# A minibinder series against a CENP-V/GFA domain-containing protein

An arginine on a short helix near the target's C-terminus is the landmark of this site, with a phenylalanine and a leucine close by. The target is a CENP-V/GFA domain-containing protein from Dothideomycetidae, and the binder is a helical protein of 83 residues.

Target sequence: MSTDQRTTYTANCHCNQIRYTVTLPIALAPAGPGKINKCNCSICTKLGYLLVYPKREDVVFEAGCDAFLKDYYFGKKQKPHRFCGGCGSSVLIDFKDAASERERPFLAMNTRLFKDIDLDEAEYTTFDGRNRLEPAYEF

Starting binder: NHMEEVRRALEAVQYVLANFRQMSPANFLELVDQAEEMAEGLEDEELRERLMAQFAAWDKIPDFKPADKHALLQALESLLAAQ

A model of the two together, with the target as the first chain:
Amino acid sequence: MSTDQRTTYTANCHCNQIRYTVTLPIALAPAGPGKINKCNCSICTKLGYLLVYPKREDVVFEAGCDAFLKDYYFGKKQKPHRFCGGCGSSVLIDFKDAASERERPFLAMNTRLFKDIDLDEAEYTTFDGRNRLEPAYEF
Amino acid sequence: NHMEEVRRALEAVQYVLANFRQMSPANFLELVDQAEEMAEGLEDEELRERLMAQFAAWDKIPDFKPADKHALLQALESLLAAQ
């Protein structure tokens, strides 16, 4: 396995009101061996999420930019999906209030907003959330 | 009824046990969280307490490895299957 270094990605929403960096422990493919998670559950499909899971302290917003984030809660309302109130870009899922303490240090970050990344050349893990996550989506 | 809840929890744990090596860590944790929630909702107080102790022990492992995942899932399966 290659020796990979921590890698920082710059990101912004489409209207550029929300600007931030995300530092990952390894570089994403093709630059390194890092993979992006692609779940087929309803919310991930509808929002187009392509997710990585940095520690919260490894995501740094420019001062005041996170104030533009709006929250969408559903289900058990423990993991808000945060998006730009101006342009609608889906930014992250916040695990701060997740039932599992192991999840709370992390965020799920949408790599569609990362600059200078080729998502067509990235490597993916896939997950069958449609059939494995409860409750089932029934609309 | 409680037998149906135990059976659903066992099925959930067995799926993760069979497949965790192929999952991202994030998806593994989501399914473990779901299993913990099923365990927390069980009416059988003794079984619930034993299952919740496994999750509490798991929460103390800072950098889990495949062997840690395997051990958790086997312990959960054993408790649920003994119902």

That arginine, the target's Arg132, meets the binder's Tyr15, Leu31 and Gln34. Helix 2 of the binder supplies most of the interface, while helix 3 and the following loop reach the target's Arg102. All structures and binding effects here are computed predictions, not measurements. Each design is made from, and compared with, the best so far, called the template.

## Y15F+F64P

Y15F+F64P is predicted to reduce affinity sharply. In the template, Tyr15 on helix 1 rests against the target's Arg132, and the loop residue Phe64 against its Arg102. The variant cannot be placed reliably, so the contacts do not distinguish between the lost hydroxyl and the altered loop.

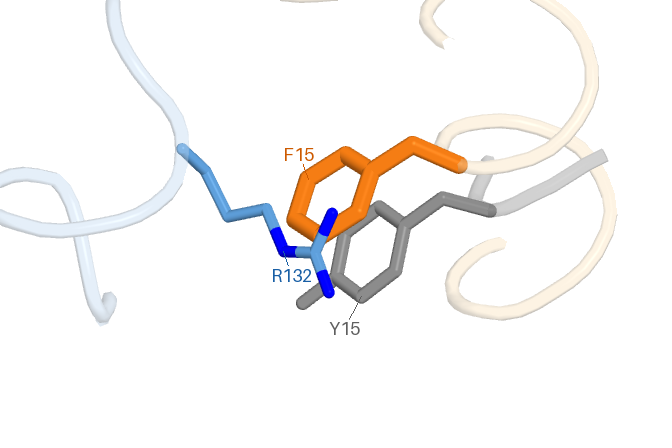
Y15F laid onto the template's pose by target Arg132, with the old side chain gray, the new one orange and the target blue. Dashes in these pictures mark polar contacts in a single prediction; a bond that most other predictions lack is treated as absent in the text.

## E30D+D33E

The E30D+D33E variant probably binds much worse. On helix 2, Glu30 lies against the target's Leu133, while Asp33 hydrogen-bonds to the backbone of its Ser100, near its Glu103. No dependable pose emerges. Both charges are conserved, so side-chain reach may matter at one position or both.

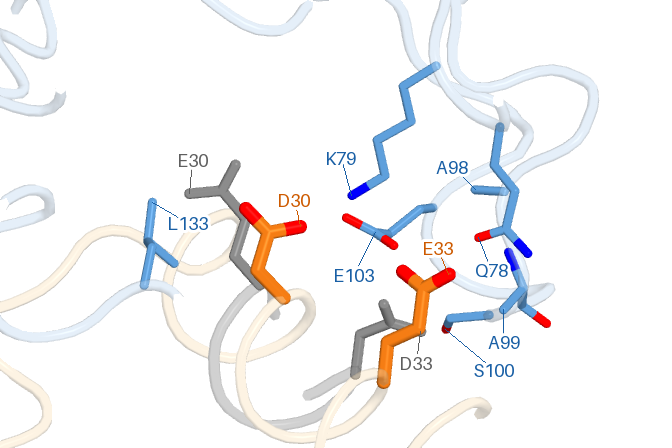
E30D+D33E laid onto the template's pose, with target Lys79, Ser100, Glu103 and Leu133.

## Q34M+F64Q

With Q34M+F64Q, the binder is a far weaker predicted hit. Gln34 hydrogen-bonds to the target backbone at Arg132 and Glu134, which a methionine side chain cannot reproduce, and Gln64 removes the ring beside the target's Arg102. The new pose is uncertain, and either loss could contribute.

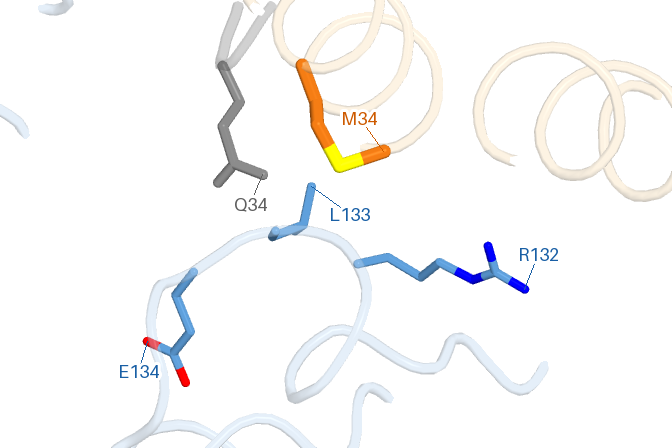
Q34M with target Arg132, Leu133 and Glu134.

## S24D+Q34M

S24D+Q34M greatly loosens the binder's modelled grip. The loop residue Ser24 only grazes the target's Asn37 and Thr125, and the variant has no trustworthy placement. A second setback with Met34 suggests that the glutamine amide matters, although neither design isolates it.

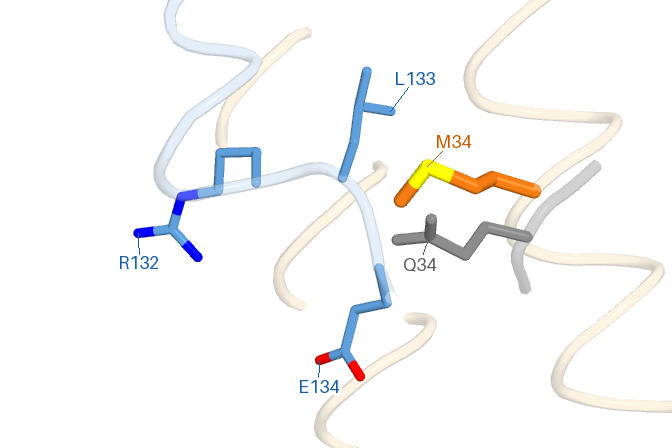
Q34M laid onto the template's pose, beside target Arg132, Leu133 and Glu134.

## Y15D+I61D

Here Y15D+I61D lowers predicted binding steeply. Asp15 gives up the ring that lies against the target's Arg132. Ile61 bonds to the target's Arg102 through its backbone, which aspartate could in principle still do. That makes the ring the likelier loss, though there is no firm pose to confirm it.

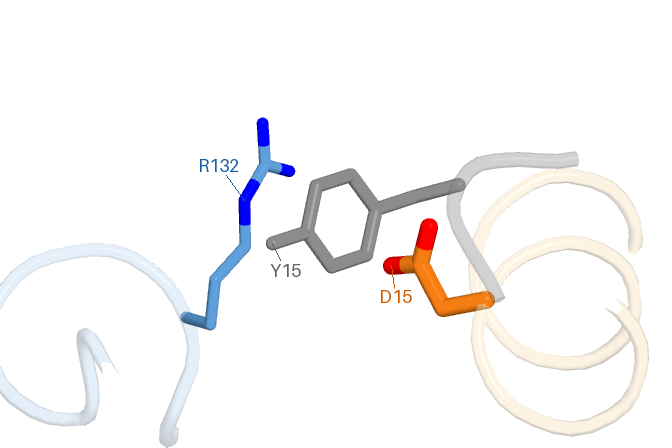
Y15D laid onto the template's pose, next to target Arg132.

## N27D+E37R

The computed consequence of N27D+E37R is much weaker binding. The binder's Asn27 hydrogen-bonds to the target's Asn37 and touches its Phe127, while the binder's Glu37 forms a salt bridge with the target's Lys76. The new geometry is unresolved, but Asp27 would bring charge beside an aromatic ring, and Arg37 would face a like charge.

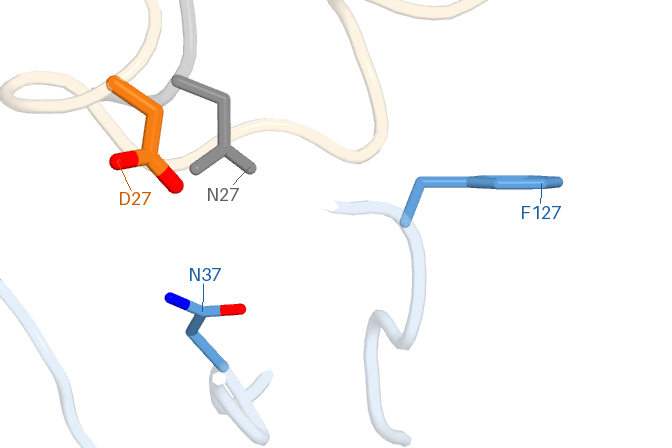
N27D with target Asn37 and Phe127.

## N27F+K60D

Compared with the template, N27F+K60D is predicted to cut affinity severely. Phenylalanine cannot keep the side-chain hydrogen bond to the target's Asn37 and may be too bulky here. Lys60 merely brushes the target's Arg102, so suspicion falls on position 27, without a reliable pose to settle it.

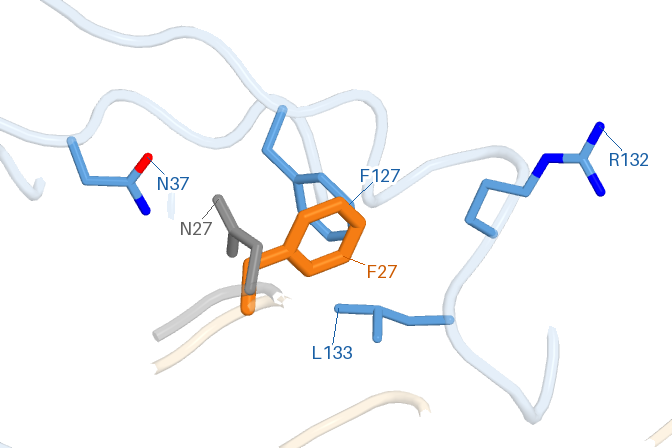
N27F laid onto the template's pose, among target Asn37, Phe127, Arg132 and Leu133.

## L31R+E37N

The L31R+E37N variant is expected to bind far worse. Leu31 nestles against the target's Phe127 and Arg132, where another arginine would plausibly be crowded and repelled. A neutral residue at binder position 37 also forfeits the salt bridge to the target's Lys76. No convincing complex results.

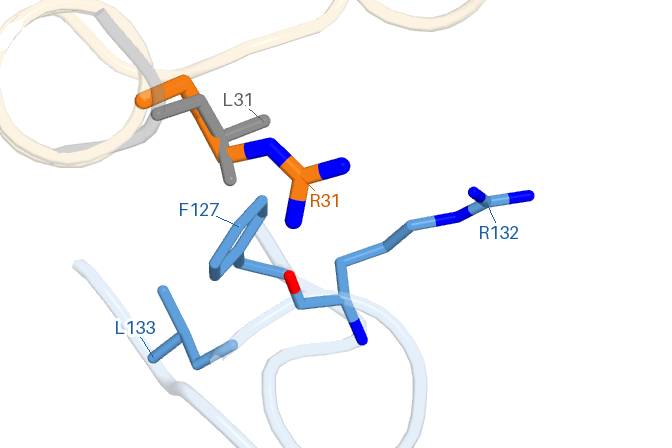
L31R laid onto the template's pose, with target Phe127, Arg132 and Leu133.

## E37D+D59P

The binder with E37D+D59P is a much weaker predicted hit. The acid paired with the target's Lys76 becomes shorter, and Asp59, in glancing contact with its Arg102, becomes proline. The pose is indeterminate, but proline could distort helix 3. The starting binder remains the template.

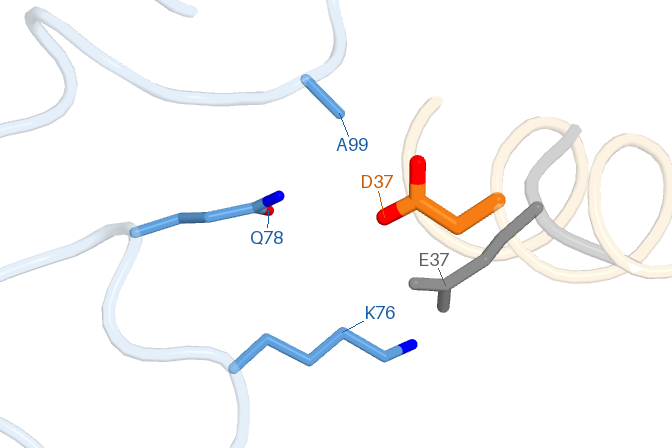
E37D laid onto the template's pose, near target Lys76, Gln78 and Ala99.

## A12N+F64P

A12N+F64P tightens the modelled grip considerably, and this design becomes the template. Ala12 has no stable target contact, whereas Asn12 lies against the target's Arg132 and hydrogen-bonds to both its side chain and backbone. Nearby, the binder's Tyr15 gains packing with the target's Phe127 and Asp128, plus a hydrogen bond to the Asp128 backbone.

Pro64 touches the target's Arg102 as Phe64 did, although the binder's Trp58 loses its packing there. The new contacts point to Asn12, but the mutations are not separated. Since proline is acceptable here, the earlier Y15F+F64P result may reflect the missing tyrosine hydroxyl.

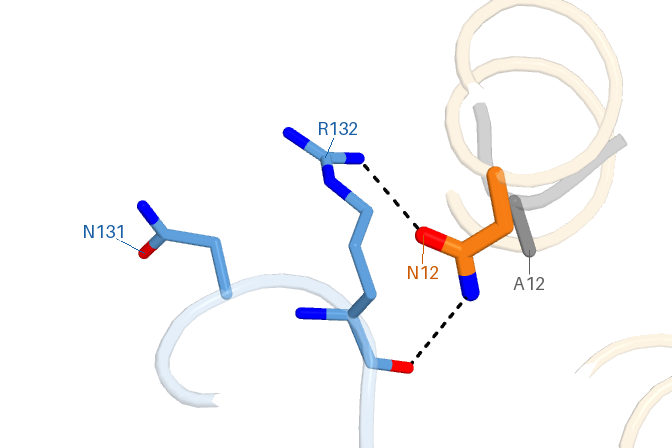
A12N with target Asn131 and Arg132, the old binder laid onto the new pose.

## N12L+W58Y

Here N12L+W58Y lowers predicted binding substantially. Leu12 loses the hydrogen bonds and packing with the target's Arg132, and Tyr58 lacks even the light touch of Trp58 on its Arg102. The binder's Tyr15 also sheds its new contacts. Salt bridges appear from binder Asp33, Glu36 and Asp59 to Arg102, but apparently do not compensate.

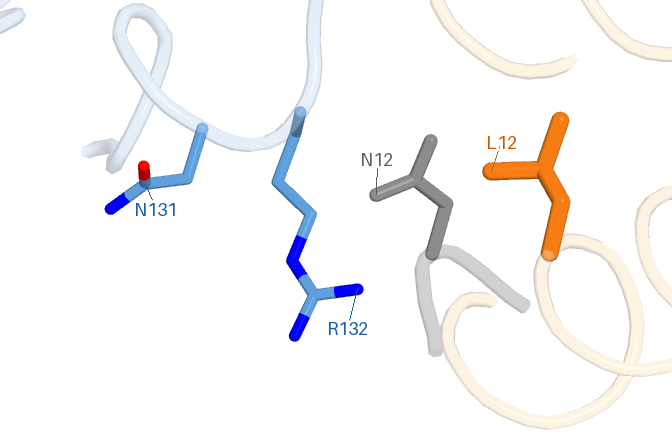
N12L with target Asn131 and Arg132.

## L31E+D59E

The predicted consequence of L31E+D59E is greatly weakened binding. D59E is a conservative change on the fringe of the target's Arg102, while L31E puts charge where leucine meets its Phe127 and Arg132. The variant has no settled pose. Designs with either charge at position 31 fare badly, suggesting a need for hydrophobic packing.

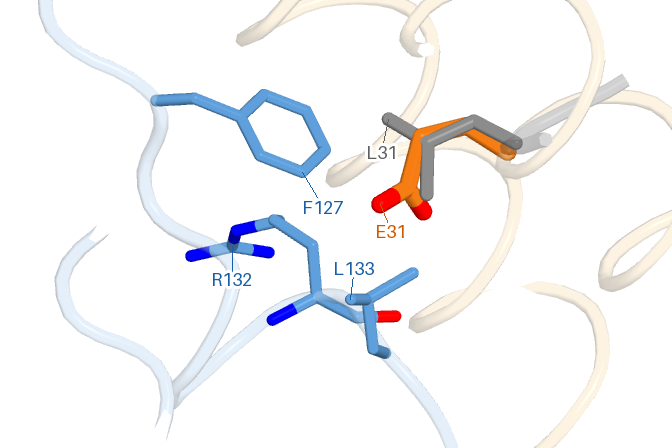
L31E laid onto the template's pose, beside target Phe127, Arg132 and Leu133.

## M23A+L29F

M23A+L29F is predicted to leave affinity far below the template's. Met23 reaches from a loop to the target's Phe127, and Leu29 fits against its Arg102 and Glu103. Alanine may leave a gap, or phenylalanine may crowd its neighbours, but the placement is too uncertain to say.

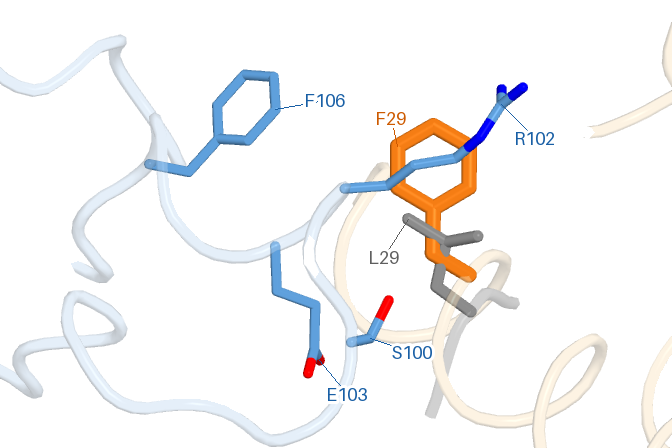
L29F with target Ser100, Arg102, Glu103 and Phe106.

## A26V+E37D

The A26V+E37D variant is expected to bind much better, and both mutations pass into the template. Ala26 already touches the target's Tyr53 and Phe95, and valine keeps both while reaching its Phe106. Asp37 retains the salt bridge to the target's Lys76.

Better filling of the aromatic patch is the natural explanation, though the shorter acid may contribute. Its presence here also makes proline the likelier problem in E37D+D59P.

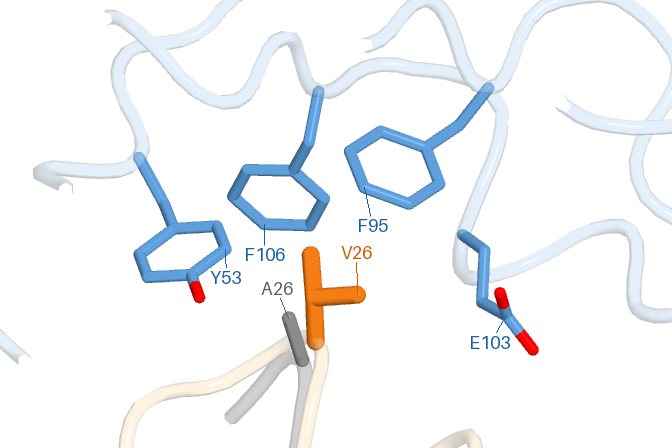
A26V with target Tyr53, Phe95, Glu103 and Phe106.

## N27I+L29A

With N27I+L29A, the binder is a weaker predicted hit than the template. Ile27 keeps contact with the target's Phe127 and adds its Tyr53, but loses the hydrogen bond to its Asn37. Ala29 still touches the target's Glu103 but no longer its Arg102.

Elsewhere, binder Val26 and Glu30 gain packing with Glu103, and binder Trp58 with Arg102, while binder Met23 and Asp33 lose theirs with the target's Phe127 and Ser100, respectively. The added packing seems not to repay these losses.

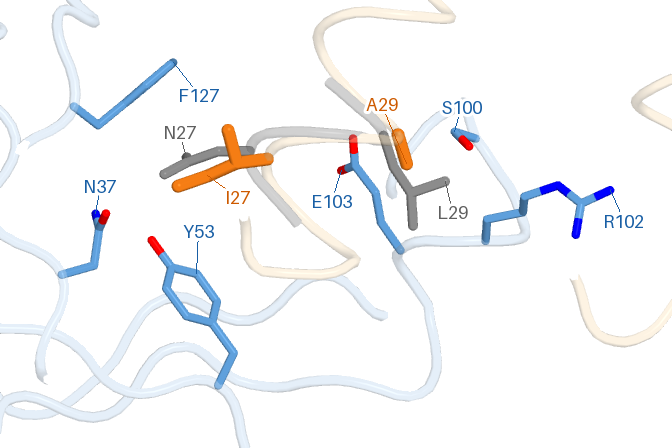
N27I+L29A with target Asn37, Tyr53, Arg102, Glu103 and Phe127.

## Y15D+I61W

Y15D+I61W loosens the computed grip drastically. In this template, Tyr15 spans the target's Phe127, Asp128 and Arg132, a surface aspartate is probably too small to cover. Trp61 adds bulk where the binder backbone bonds to the target's Arg102. No reliable pose is found, echoing the earlier Asp15 design.

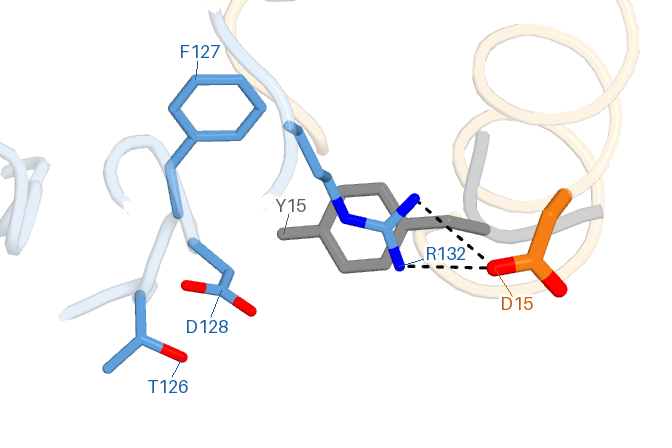
Y15D with target Thr126, Phe127, Asp128 and Arg132.

## N12Q+I61E

Here N12Q+I61E lowers predicted binding. Asn12 hydrogen-bonds to the target's Arg132, but Gln12 only skims it, suggesting that the extra methylene misplaces the amide. Glu61 preserves the backbone bond to the target's Arg102. The binder also loses the Asp37 salt bridge to target Lys76, and the packing of Asp33 and Pro64 against target Ser100 and Arg102, so the cost may be shared.

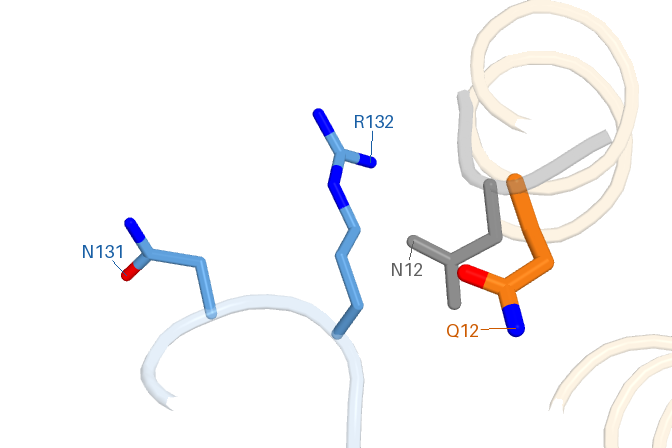
N12Q with target Asn131 and Arg132.

## The best design: A12N+A26V+E37D+F64P

The top-ranked design has a confidently modelled interface and is predicted to bind far better than the start.

Final binder: NHMEEVRRALENVQYVLANFRQMSPVNFLELVDQAEDMAEGLEDEELRERLMAQFAAWDKIPDPKPADKHALLQALESLLAAQ

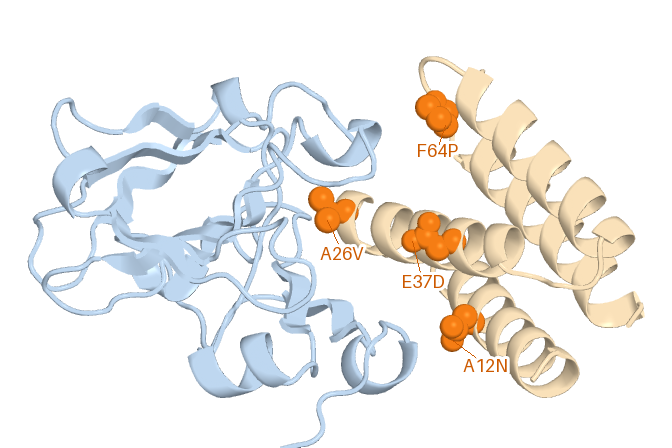
The whole final complex, with the target pale blue, the binder pale orange and the side chains changed by A12N+A26V+E37D+F64P as orange spheres.

## What this target wants

Mutations come in pairs throughout, so preferences at single positions are inferences. Around the target's Arg132 and Phe127, the predictions favor a short amide at binder position 12, tyrosine at 15, hydrophobic leucine at 31, and glutamine at 34 to bond with the target backbone. They also favor asparagine at 27, facing the target's Asn37, and valine at 26, against its Tyr53, Phe95 and Phe106.

An acid of either length at binder position 37 pairs with the target's Lys76, and the binder's Arg8 and Glu30 form further salt bridges with the target's Glu134 and Lys79. The target's Arg102 is held by binder Leu29 and Pro64 and by the backbone at 58 and 61.

The predictions favor avoiding charge at 31, aspartate at 15, proline at 59 in helix 3, and replacement of the amides at 12, 27 and 34. Extra salt bridges to Arg102 appear to be no substitute for well-placed hydrogen bonds and close packing around Arg132.